Reshaping a minibinder against a fumarylacetoacetase-like protein

An arginine sits in a loop of the target, just ahead of a short helix bearing two glutamates, and offers hydrogen bonds to any backbone that passes by. The target is a fumarylacetoacetase-like C-terminal domain-containing protein from Pseudomonadota, and the binder is a 63-residue minibinder. All structures and binding effects here are computed, not measured in a laboratory.

Target sequence: MKLVSFQTNHGPSLGVIDGDNVVDLGIARPDLPRELADLFRLGGDGLETALQSASSASSAARLPLEDITYLPPAGRTGKIICLGRNFAEHAAEGGNPPPEYPMVFLRTTTSLVGHEGAIIRPAISDHLDFEGELVAFIGKSGKNVPEGKALDIVAGYSVFNDGSMRDYQRINLIAGKNFDSTGGFGPAFVPASQLPPGGKDLRLQTRLNGQVVQDASTSEMIFDVAQTIAILSQVMTLEPGDVLMMGTPSGVGAARKPPLFMKPGDVCEVEIEGVGLLRNMIVQEGQP

Starting binder: MTNAERIALFRFLRKNGLLTSDERRAFVSAFVSRYKNGEMTSEELAFAFRDPDDDTGENPWII

Modelled complex:
């Protein structure tokens, strides 16, 4: 079973997806936290307890999955750590060698939108590009984590579209990666126990209006999740609620001939086998 | 098969539109695996993936 963060009339809530329904934990288990990061901080069997709550929940806590308003699964607290050029074929389409050390940047909370939320093309540019990515969630604190123990601090996985303003990125990386509402994140959190270790060997596709524009395997990552944790935890403490956006494969719009950018009215999907399908419509900034 | 032969085959098939999605993923995964275990150099890996039309140097800032 998967966890979702969603908007209610009483604020954000955490839910357990059960078939075509969501069990609202704010109703079924008001003693549990309403944010994934806080759920992870409980430690012990807190995550498993939340997931198991769906089987005993009353009908009053159940609502149709199709009726919820998704939020990003995380990123309201903690670090949003993104890897650049972590796929050698992608590095090559920009004329770059594979990196010898993880190339990282940060995204801000205001750059994120949930599944089915609008990805906003800014008023000042039409160079909005897609990047399908695997997400790894940090569930336990770690500093100087040995590679052989790195996956012990991973709580689970999700999907990301690292939406990028390419003309601004050329000038300033933070500007290119941090326009409001350009990064799709979701639809849900998938516990690590339901996936191959490190989210490896999963097919990743990005589709624009149904056409496949990226098609790769997570086995192609230069620095896998365990290696990334081992290296980055030498620099900084990784904490519950931190997320790692693991980089994108080849096929980005800016590298195409002619270039392909996302436009208002487009639908972009990122699907990772066993993890989920993230979908967002593109909307022009300042449009109703 | 040597790395040079594997790379030449991949580049030929890619240039001519002869790779299925499954075949491309298999080649790319194998090259990355060989690189990570020291059986292929970073120069060989970069060359394998370099655009045959040689336009890739225009966007060194893409991440």
């Amino acid at each position: 079973m998967k966890l979702v963060s969603f908007q209610t009339n009483h604020g954000p809530s955490l839910g357990v997806i059960d078939g075509d329904n969501v069990v609202d934990l704010g109703i079924a288990r008001p003693d549990l936290p309403r944010e994934l990061a806080d759920l992870f901080r409980l430690g012990g069997d807190g995550l498993e307890t939340a997931l198991q709550s769906a089987s005993s929940a009353s009908s009053a806590a159940r609502l149709p999955l199709e009726d919820i308003t998704y939020l990003p699964p995380a990123g309201r607290t903690g670090k949003i750590i993104c890897l650049g050029r972590n796929f050698a074929e992608h590095a090559a389409e920009g004329g770059n060698p594979p990196p010898e050390y993880p190339m990282v940047f940060l995204r801000t909370t205001t750059s994120l939108v949930g599944h089915e939320g609008a990805i906003i093309r800014p008023a000042i540019s039409d160079h909005l590009d897609f990047e399908g990515e695997l997400v790894a969630f940090i569930g336990k604190s770690g500093k100087n984590v040995p590679e052989g123990k790195a996956l012990d601090i991973v709580a689970g996985y999700s999907v990301f579209n690292d939406g990028s303003m390419r003309d601004y990125q050329r000038i300033n990386l933070i500007a290119g990666k941090n326009f409001d509402s350009t990064g799709g994140f979701g639809p849900a959190f998938v516990p690590a126990s339901q996936l191959p270790p490190g989210g490896k060997d999963l097919r990743l596709q990005t589709r624009l209006n149904g056409q496949v524009v990226q098609d790769a395997s997570t086995s192609e990552m230069i620095f896998d999740v365990a290696q990334t944790i081992a290296i980055l935890s030498q620099v900084m403490t990784l904490e519950p609620g931190d997320v790692l956006m693991m980089g994108t494969p080849s096929g980005v719009g800016a590298a195409r001939k002619p270039p392909l950018f996302m436009k208002p009215g487009d639908v972009c999907e990122v699907e990772i086998e066993g993890v989920g399908l993230l979908r967002n419509m593109i909307v022009q900034e300042g449009q109703p | 098969m040597t790395n040079a032969e594997r790379i030449a085959l991949f580049r030929f098939l890619r240039k001519n539109g002869l790779l299925t999605s499954d075949e491309r993923r298999a080649f790319v995964s194998a090259f990355v695996s060989r690189y990570k275990n020291g059986e292929m150099t970073s120069e060989e890996l970069a060359f394998a993936f370099r655009d045959p039309d040689d336009d890739t140097g225009e966007n060194p800032w893409i991440i």

That arginine, Arg85, holds the backbone of the binder's tail, which ends in Ile63. The binder's second helix lies along target residues Asp215 to Asp224, and its third rests on the target's Ala88, Glu89 and Pro98. Each candidate is made from the running best and compared with it.

The first candidate, D51P, is predicted to bind more tightly and becomes the running best. In the loop after the binder's third helix, Asp51 has no lasting contact, whereas proline rests against the target's Glu93. Removing a negative charge near a glutamate and stiffening the loop may both help.

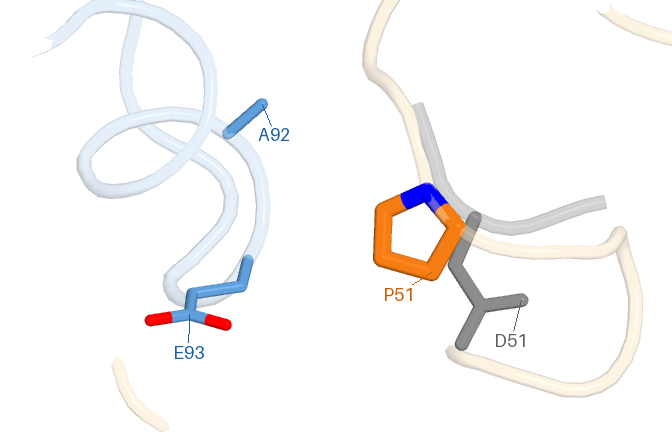
D51P beside target Ala92 and Glu93, with the old side chain gray, the new one orange and target residues blue. Each close-up shows one of several predicted models, with close polar atoms joined by dashes; the text follows the consensus of the predictions, so the two can differ.

Combining L45D, N59D and I63T brings a large predicted loss, and the swaps are dropped. Binder Leu45 had covered target Ala88 and Pro98, and binder Ile63 had nestled against target Gly84, Phe105 and Leu173, while binder Asn59 made only glancing contact. The candidate cannot be placed reliably, plausibly because two hydrophobic anchors turn polar at once.

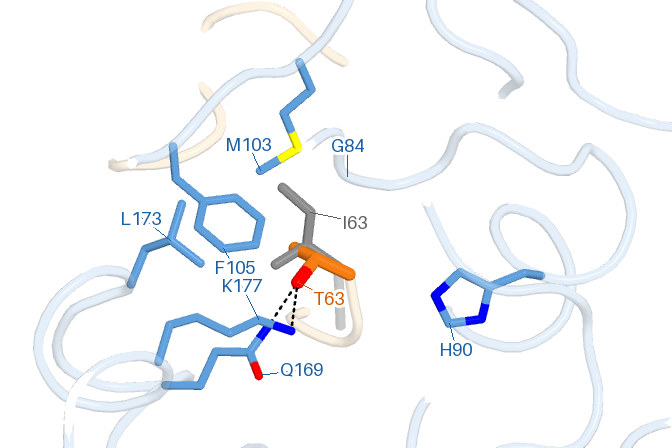
I63T among target Gly84, Met103, Phe105 and Leu173.

D22A leaves predicted binding about the same and is not kept. Asp22, on the binder's second helix, only grazes target Arg203, so alanine has little to lose.

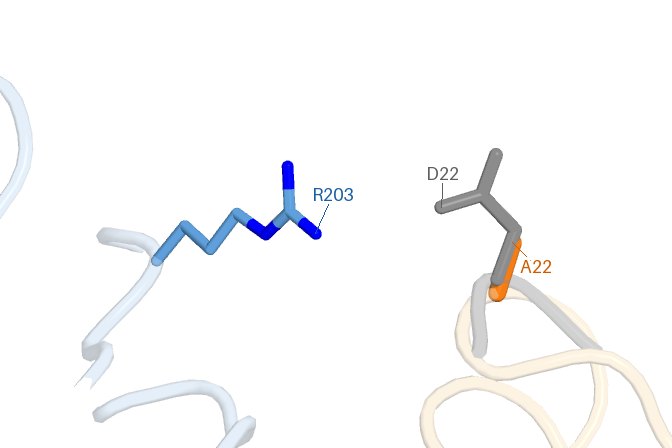
D22A near target Arg203.

F49T with E58D is favored by the calculation, and both carry forward. On the binder's third helix, threonine lies against target Ala88 and Glu89 as phenylalanine did, while Asp58 in the binder's loop just brushes target Gly94. Contacts elsewhere are both gained and lost, so the cause is unclear.

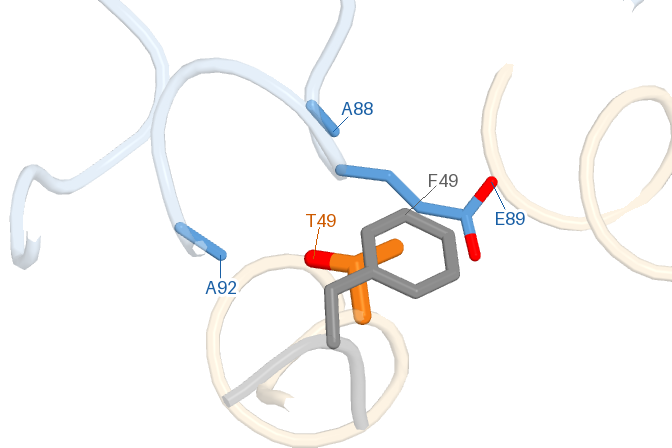
F49T beside target Ala88, Glu89 and Ala92.

G57A, W61Y and I62V together are level by the score, so the running best stands. Binder position 57 stays peripheral. Tyrosine, another aromatic, preserves the tail's contacts with target Gln169 and Arg170, and valine keeps the backbone hydrogen bond to target Arg85.

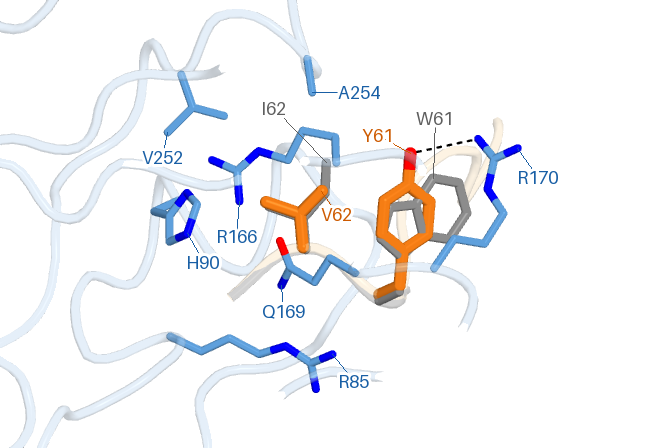
I62V and W61Y with target Arg85, Arg166, Gln169 and Arg170.

The candidate with D54W, W61Y and I62T is predicted to bind more weakly and is set aside. Binder Trp54 reaches target Gly95, but the pose shifts: binder positions 61 and 62 disengage, and the tail loses backbone bonds to target Arg85, Gly94 and Asn96. Since tyrosine was tolerated before, the bulky tryptophan or the polar threonine seems the likelier cause.

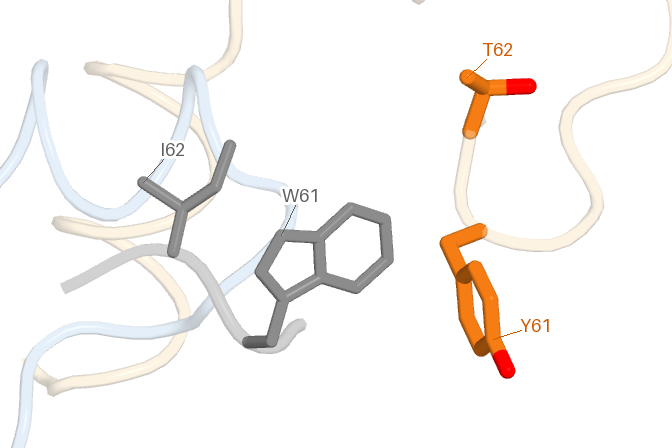
W61Y and I62T, with the old binder laid onto the new pose and no target residue near enough to draw.

V28T with P51D is far inferior by the score and is discarded. On the binder's second helix, threonine still meets target Glu220, but the restored aspartate gives up proline's contact with target Ala92. Undoing the earlier gain probably contributes, though a polar group at binder position 28 may also cost something.

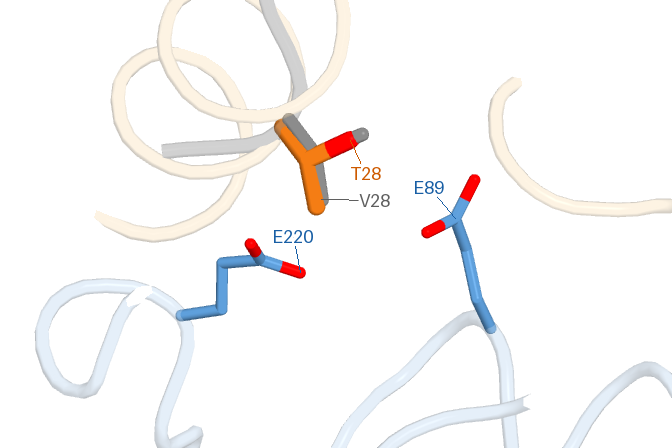
V28T with target Glu89 and Glu220.

K36H and S42K make little predicted difference and are not adopted. Binder position 36 loses its salt bridge to target Asp224 but gains a hydrogen bond to the backbone of target Ile222. Lys42, on the binder's third helix, pairs with target Glu100, so gains and losses may cancel.

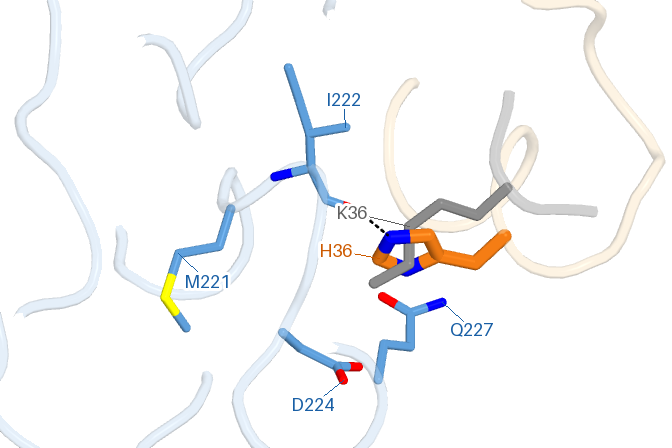
K36H near target Ile222, Asp224 and Gln227.

T49D alone is strongly disfavored by the calculation, so threonine stays. It had rested on target Ala88 and Glu89, and with aspartate no dependable binding arrangement emerges. A charge is probably costly in this close-packed spot, especially a negative one beside a glutamate.

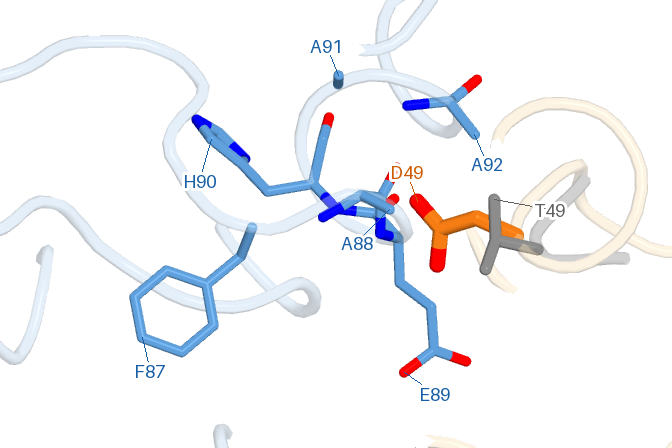
T49D laid onto the earlier design's pose, beside target Ala88, Glu89 and Ala92.

With L45F and D58S, predicted binding is essentially unchanged, as is the running best. Phenylalanine retains leucine's contacts with target Ala88 and Pro98 and extends to Ile222, suggesting room for a larger hydrophobic group. Serine, like aspartate, only skims the target.

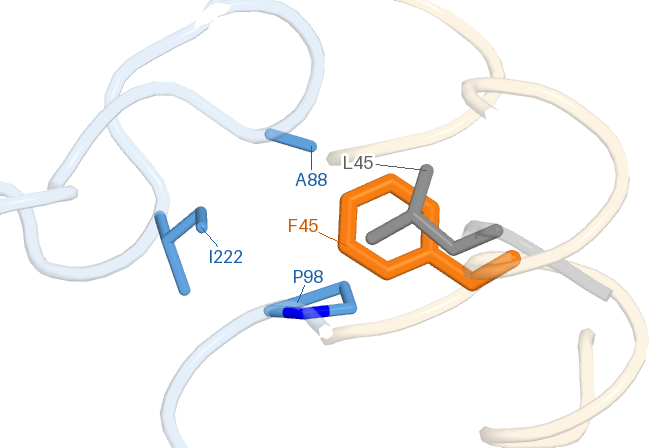
L45F with target Ala88, Pro98 and Ile222.

A46Q with D54S is neutral by the calculation, and neither is retained. Glutamine on the binder's third helix reaches target Pro97, while serine loses a faint contact with target Lys257. Both contacts appear marginal.

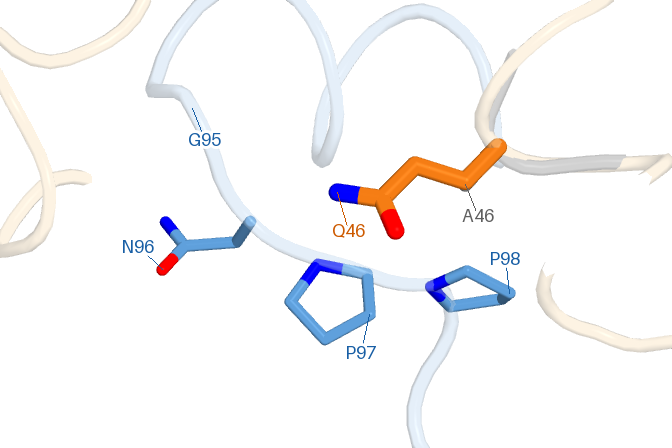
A46Q alongside target Gly95 to Pro98.

S29N, V32F and N59S together are predicted to bind far more weakly and are dropped. Binder Val32 had leaned on target Glu220, with binder Ser29 close by, and binder Asn59 had shared a backbone hydrogen bond with target Gly94. Larger side chains may crowd the second helix's contact face, but without a trustworthy model of the complex this remains a guess.

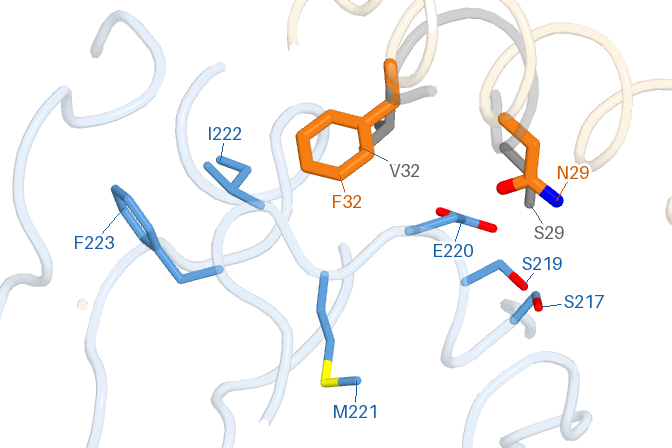
V32F and S29N near target Ser217, Ser219, Glu220 and Ile222.

The set T49K, T56V and I63D gives a large predicted loss and is also left behind. Binder Thr56 had no stable contact, but the other swaps put charges at two packing sites, including Ile63's place against target Met103 and Phe105. The binder's placement becomes uncertain, and either charge could be responsible.

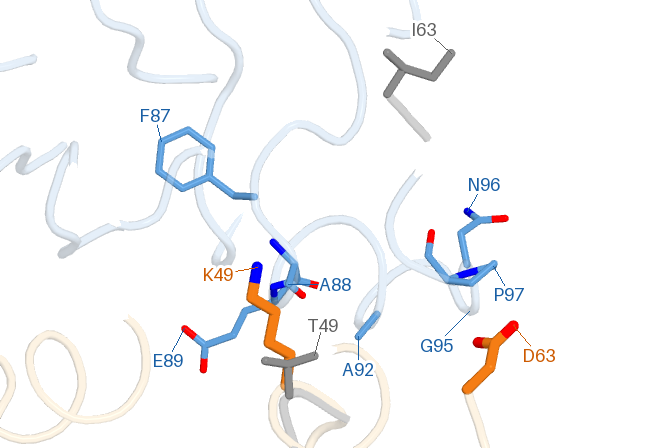
I63D and T49K laid onto the earlier design's pose, with target Phe87, Ala88, Glu89 and Ala92.

The candidate carrying F27M, D54V and T56P is superior by the score and becomes the running best. Binder position 27 has no steady contact before or after, and the new valine and proline lightly touch the target's Ala92 to Gly95 stretch. Binder Asp53 gains a salt bridge to target Lys257, although the tail loses some contacts. A reshaped loop may explain the gain, but no swap is isolated.

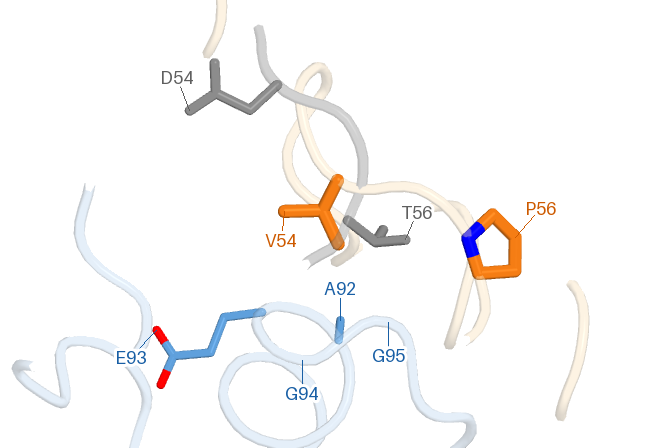
D54V and T56P near target Ala92 to Gly95, with the old binder laid onto the new pose.

R25P, N59A and I62L yield a predicted gain and are kept. Binder Arg25 had paired with target Asp215 but sat near the like-charged target Arg203, whereas proline fits against target Ser217 and Glu220. Alanine preserves the backbone bonds to target Gly94 and Asn96. Leucine keeps the bond to target Arg85 and now lies against His90, Arg166 and Val252. Relieved repulsion and better tail packing are both plausible contributors.

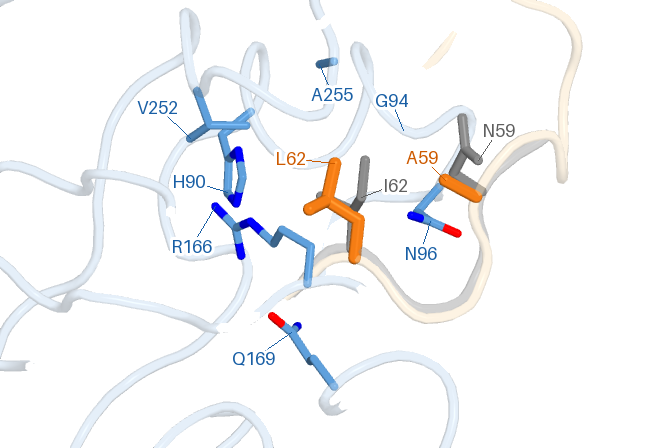
I62L and N59A with target His90, Gly94, Asn96, Arg166 and Val252.

This candidate is the overall best, predicted to bind far more tightly than the start and with a confidently modelled interface. It carries R25P, F27M, F49T, D51P, D54V, T56P, E58D, N59A and I62L.

Final binder: MTNAERIALFRFLRKNGLLTSDERPAMVSAFVSRYKNGEMTSEELAFATRPPDVDPGDAPWLI

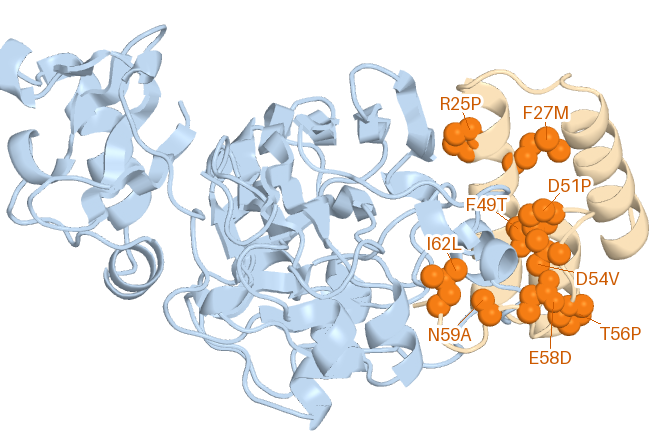
The final complex, with the target pale blue, the binder pale orange and side chains changed from the start as orange spheres.

The predictions favor a tail whose backbone bonds to target Arg85, Gly94 and Asn96, with an aromatic at binder position 61 and aliphatic side chains at 62 and 63. On the binder's third helix they favor a hydrophobic residue at 45 and an uncharged one at 49, followed by proline at 51. On its second helix, the favored design has compact nonpolar residues at 25, 28 and 32, flanked by Arg24 and Lys36 pairing with target acids. The clearest thing to avoid is aspartate at binder position 49, and it is also disfavored at 51. Combined swaps argue less directly against charge at 45, polar residues at 28, 62 or 63, and bulk at 32.